# Side-chain swaps in a minibinder designed against NrdR

Target, the transcriptional repressor NrdR from Delftia acidovorans: MKCPFCSHPDTQVVETREAEDGGFIRRRRQCGGCDKRFTTYERPEVSFPAIVKKDGRRIEYERAKLLGSFKIALRKRPVSTEQIDAAIERIEERLRNLGEREVLSSRLGEMVMRELKLLDKVGYIRYASVYRSFEDVDDFKNVMDEVRNPG

Starting 71-residue binder: NRRRRRRRQERQLRRLMRKIERLYRIYKAALKRRDAIDEDDEEAEEAQAIYEIADDELFDVVRRYFEVLAQ

The site was a largely helical surface of NrdR, with nonpolar residues (Val122, Ile125, Val137, Phe140, Met144) alongside basic ones (Arg75, Lys76, Arg77, Arg126, Lys141). The binder's first helix lay along target residues 134–144, while its second ran from the Arg75 loop to Arg148. All structures and effects on binding were computed predictions, not measurements.

## The Arg75 loop and the surface around Phe140

The mutant Lys28Ala/Asp56Asn gave a slight predicted gain over the starting design. Binder residue 28 lost its hydrogen bond to the target Phe134 backbone, and residue 56 exchanged salt bridges with target Arg75 and Lys76 for a hydrogen bond to Arg75. New packing of binder Tyr27 against target Ser129, and of binder Phe66 against target Lys121, may have compensated. This mutant became the current lead.

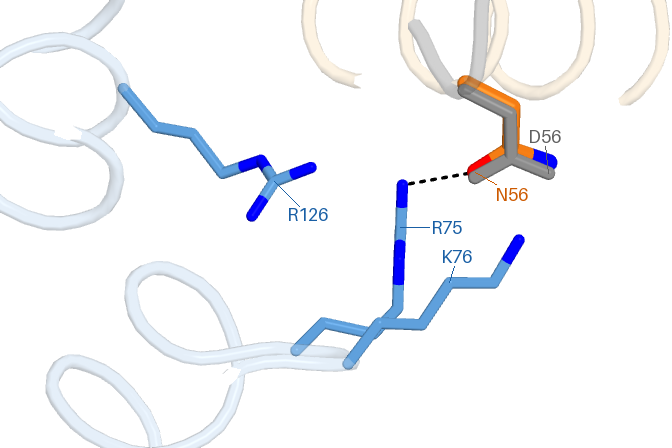
Asp56Asn near target Arg75, Lys76 and Arg126, with the old side chain gray, the new one orange and target residues blue. The close-ups each come from a single predicted structure, whose polar contacts are dashed; a bond that most other predictions lack is treated as absent in the text.

Predicted affinity was lower for Tyr24Ala/Tyr27Gln/Asp41His/Glu45Ala than for the current lead. Binder Tyr24 had covered target Phe134, Asp136, Val137 and Phe140, whereas alanine reached only Phe140. Gln27 also lacked the tyrosine's hydrogen bond to target Ser129. Positions 41 and 45 made no lasting contact, so the missing rings were the likelier cause.

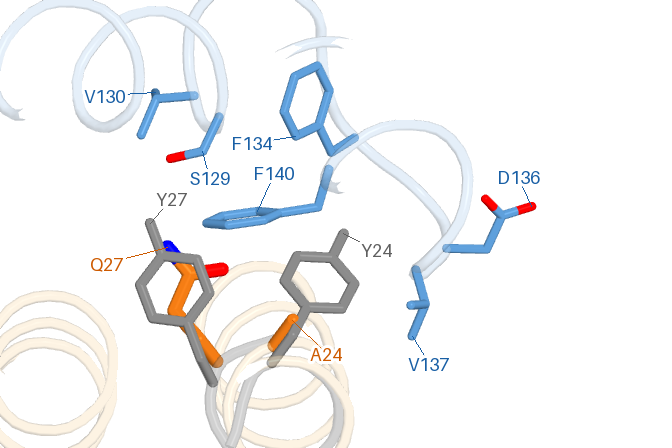
Tyr24Ala/Tyr27Gln beside target Ser129, Phe134, Val137 and Phe140.

Ile26Pro/Asp35Asn left predicted binding essentially unchanged and was not kept. Neither position engaged the target. Proline usually strains a helix, but no net penalty appeared here.

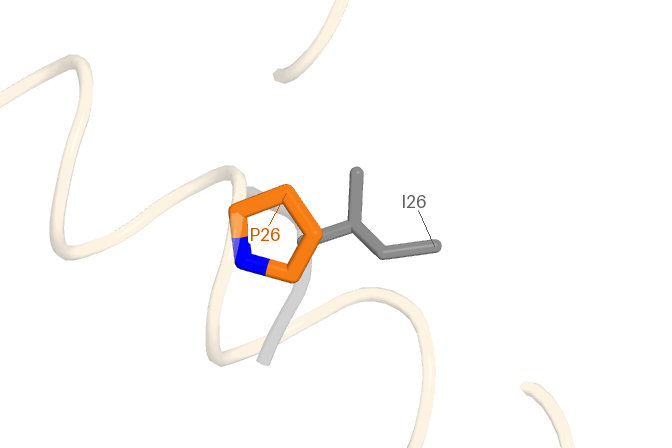
Ile26Pro, with no target residue near enough to draw.

Tyr24Ala/Ile50Thr/Glu52Asp was predicted to bind more weakly. Position 24 again retained only target Phe140, and binder Ile20 disengaged from target Phe140 and Met144. With Tyr27 intact and the other two swaps outside the interface, this pointed more directly to the Tyr24 ring.

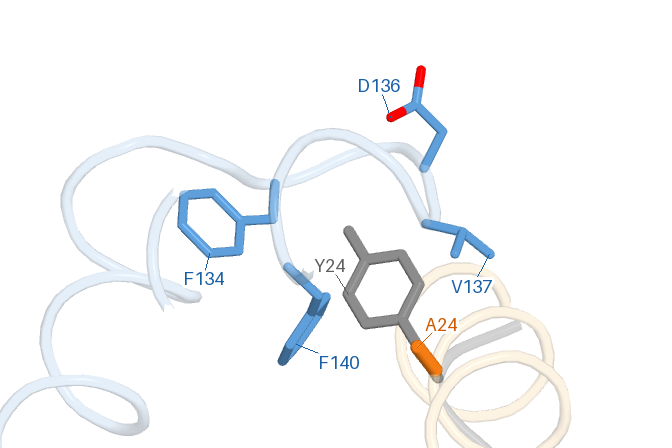
Tyr24Ala facing target Phe134, Asp136, Val137 and Phe140.

## The Arg77 and Ser129 flanks

Tyr27Gln/Arg63Ala made no appreciable difference to predicted affinity and was set aside. Alanine removed a positive charge from beside target Arg77, and binder Asp60 formed a salt bridge with target Lys76. Any benefit may have been cancelled by the loss of the hydrogen bond to target Ser129 and of the bridge from binder Asp55 to target Arg75.

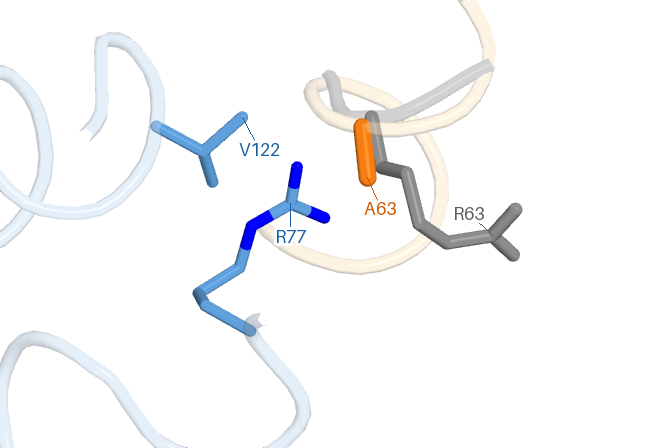
Arg63Ala next to target Arg77 and Val122.

Tyr24Ala/Tyr27Gln/Glu39Ala produced a large predicted loss. Ala24 touched only target Phe140, Gln27 lost target Ser129, and binder Met17, Ile20 and Glu21 each gave up some packing, suggesting a loosened first helix. Position 39 was not in contact, and why the loss exceeded that of the earlier mutant lacking both tyrosines was uncertain.

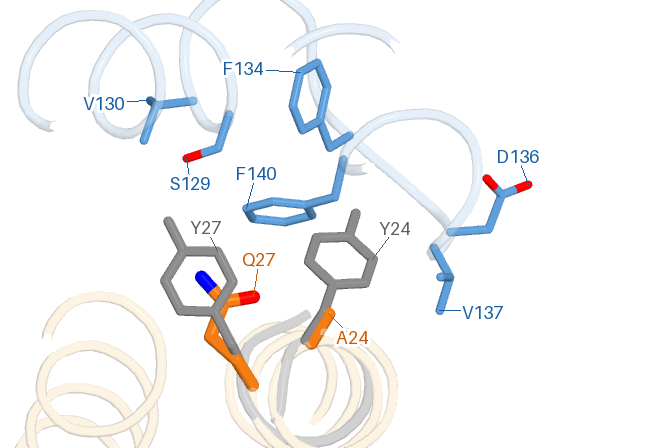
Tyr24Ala/Tyr27Gln with target Ser129, Val130, Val137 and Phe140.

Glu10Gln/Asp35Asn/Arg63Ala was predicted to bind more tightly and became the current lead. The like-charge pairing with target Arg77 again disappeared and binder Asp60 again bridged to target Lys76, this time with binder Tyr27 preserved. Relief of repulsion was a plausible explanation, although the two swaps away from the interface could have contributed.

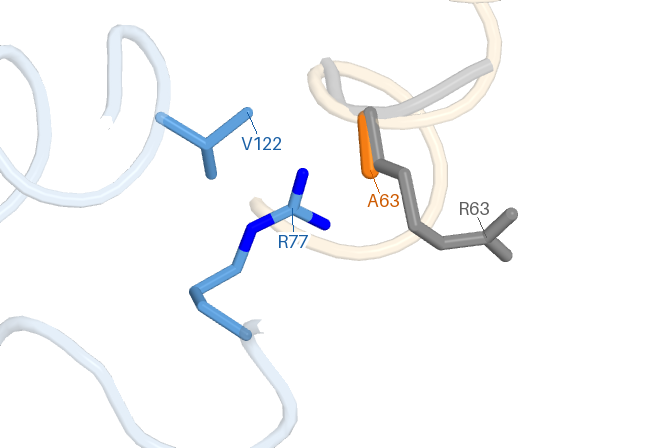
Arg63Ala opposite target Arg77 and Val122.

## The nonpolar center

With Arg22Glu/Tyr24Ala/Glu52Asp, predicted affinity was slightly lower than that of the new lead. Positions 22 and 52 had no persistent target partner. Shortening residue 24 reduced its coverage as before, and binder Met17 and Ile20 both parted from target Met144.

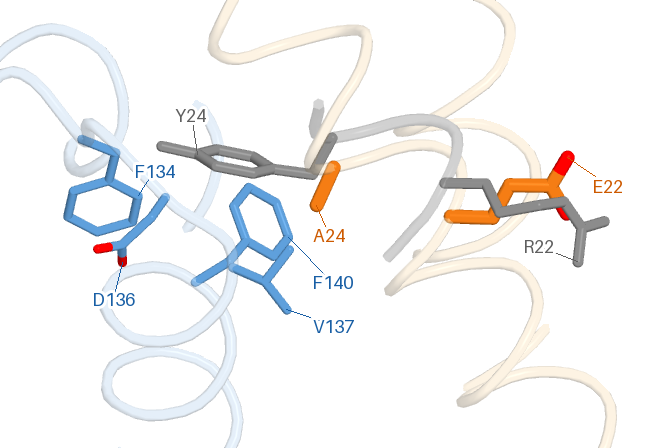
Arg22Glu/Tyr24Ala with target Phe134, Asp136, Val137 and Phe140.

Arg22Glu/Tyr24Ala/Ile26Pro/Asp41His brought a predicted loss. Ala24, the only swapped residue at the interface, reached target Val137 and Phe140, and binder Tyr27 also met Phe140. These contacts apparently did not replace the lost ring or the packing surrendered by binder Ile20.

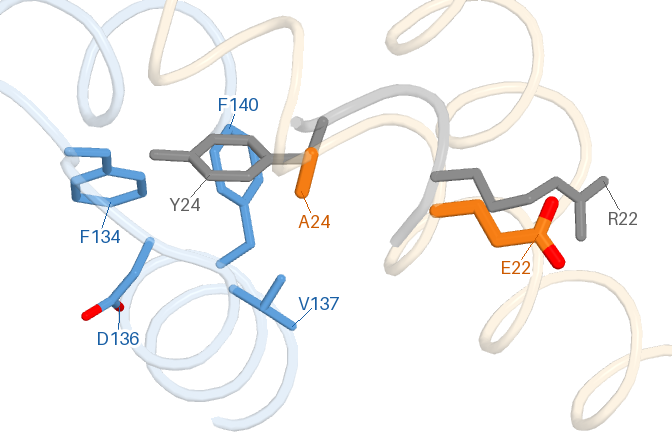
Arg22Glu/Tyr24Ala and the target surface around Val137 and Phe140.

For Asp55Phe/Phe59Gln/Ala63Gly, predicted affinity was far lower. The binder could no longer be placed reliably, so only the former contacts offered an explanation. Asp55 had paired with target Arg75 and Arg126, and Phe59 had rested against target Ile125, Arg126 and Phe140. The mutant removed a complementary charge, made a central nonpolar residue polar and introduced a helix-weakening glycine, and these effects could not be separated.

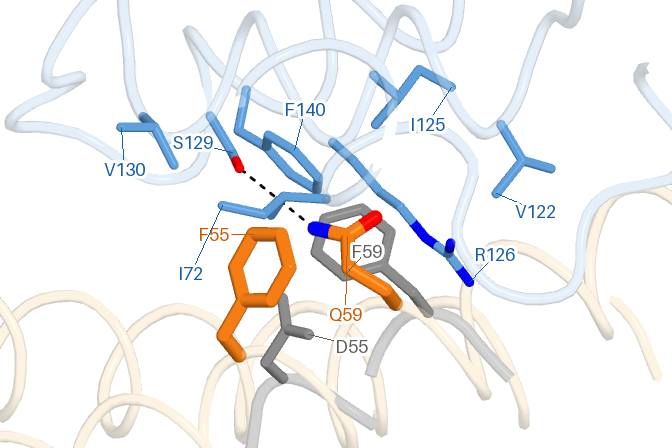
Asp55Phe/Phe59Gln with target Ile125, Arg126, Ser129 and Phe140.

## The edges at Ser129, Val137 and Arg148

Arg4Pro/Ile26Pro/Tyr27Gln/Tyr51Phe yielded a slight predicted gain and was carried forward as the current lead. Here Gln27 kept the hydrogen bond to target Ser129, while Phe51, like the tyrosine, only grazed target Val130. Neither proline contacted the target. New hydrogen bonds joined binder Tyr24 to the target Asp136 backbone and binder Asn56 to target Arg126, although binder Asp55 lost target Arg75. The gain may have reflected slightly different seating, attributable to no single swap.

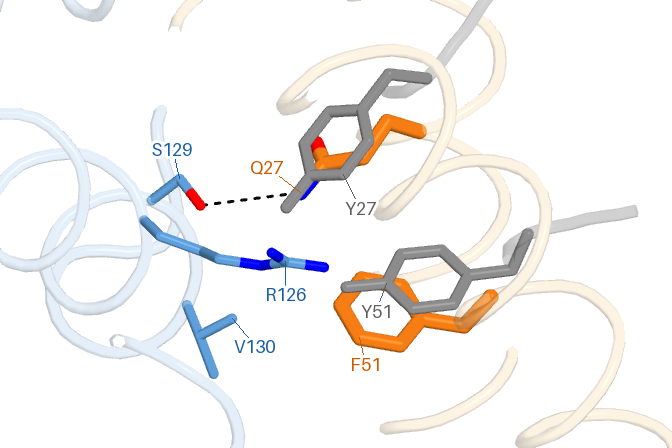
Tyr27Gln/Tyr51Phe near target Arg126, Ser129 and Val130.

Tyr24Ala/Arg25Tyr/Glu67Asp was predicted to bind about as well as the current lead, which was retained. Ala24 lost target Asp136 and Val137, but the new Tyr25 settled against Val137, while position 67 stayed out of contact. A neighboring ring may therefore have offset the missing Tyr24, although the lead itself also differed from those used earlier.

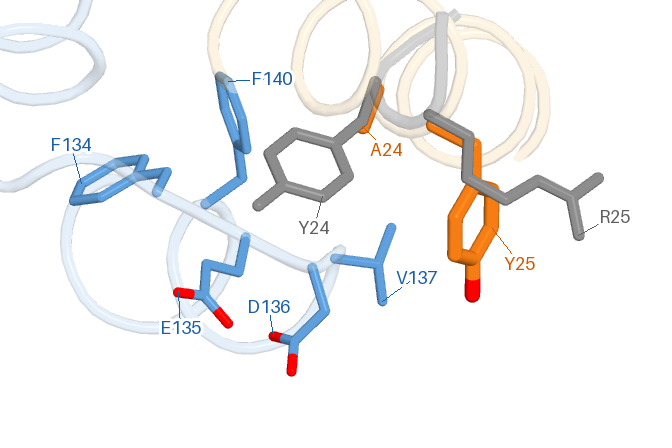
Tyr24Ala/Arg25Tyr beside target Glu135, Asp136, Val137 and Phe140.

Tyr24Trp/Leu69Ala was roughly neutral for predicted binding and was not adopted. Tryptophan spread across target residues 134–137 and Phe140 but lacked the backbone hydrogen bond, and Ala69 scarcely reached target Arg148. The larger ring appeared to be tolerated, though the two swaps could have offset each other.

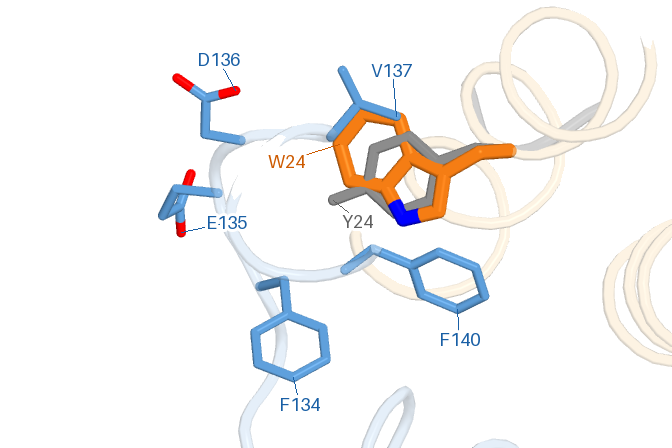
Tyr24Trp against target Phe134, Glu135, Asp136, Val137 and Phe140.

Met17Leu/Leu58Val/Leu69Gln was predicted to bind much more weakly. Met17 had lain against target Lys141 and Met144, whereas leucine merely brushed Met144 and Arg148. Val58 and Gln69 kept only marginal contact with target Phe140 and Arg148, respectively. The binder shifted, and its Tyr24 lost target Asp136. Side-chain reach and shape probably mattered even in the two conservative swaps, but neither was tested alone.

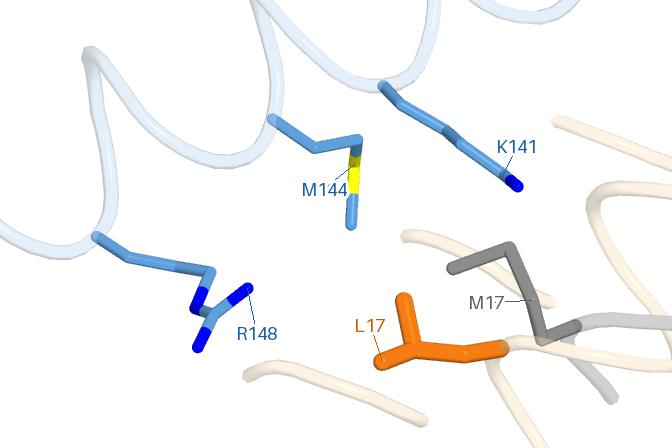
Met17Leu near target Lys141, Met144 and Arg148.

## The complete interface

The best design combined Lys28Ala/Asp56Asn, Glu10Gln/Asp35Asn/Arg63Ala and Arg4Pro/Ile26Pro/Tyr27Gln/Tyr51Phe. Its interface was modelled with confidence, and its predicted affinity was far higher than that of the starting binder.

Final sequence: NRRPRRRRQQRQLRRLMRKIERLYRPQAAALKRRNAIDEDDEEAEEAQAIFEIADNELFDVVARYFEVLAQ

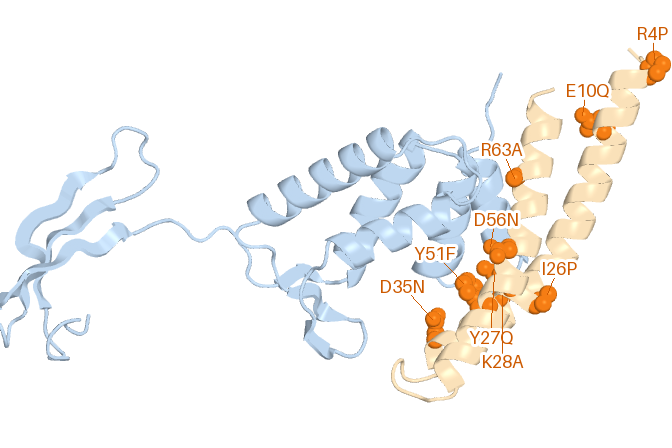
The final complex, with the target pale blue, the binder pale orange and side chains that differ from the start as orange spheres.

The predictions favored bulky nonpolar side chains over target Ile125, Phe140 and Met144, supplied by binder Met17, Ile20, Leu58, Phe59, Val62, Tyr65 and Phe66. They also favored an aromatic ring against target Val137: binder Tyr24, or possibly Trp24 or Tyr25. Acidic or neutral polar residues suited the basic border, where binder Glu21, Asp55, Asn56 and Asp60 engaged target Lys141, Arg126, Arg75 and Lys76. At binder position 27, either tyrosine or, less consistently, glutamine could hydrogen-bond to target Ser129.

The predictions argued against removing the ring at binder position 24 without a replacement, against jointly altering Asp55, Phe59 and Ala63, and against jointly weakening the packing at positions 17, 58 and 69. More tentatively, they favored alanine over a positive charge at position 63, beside target Arg77.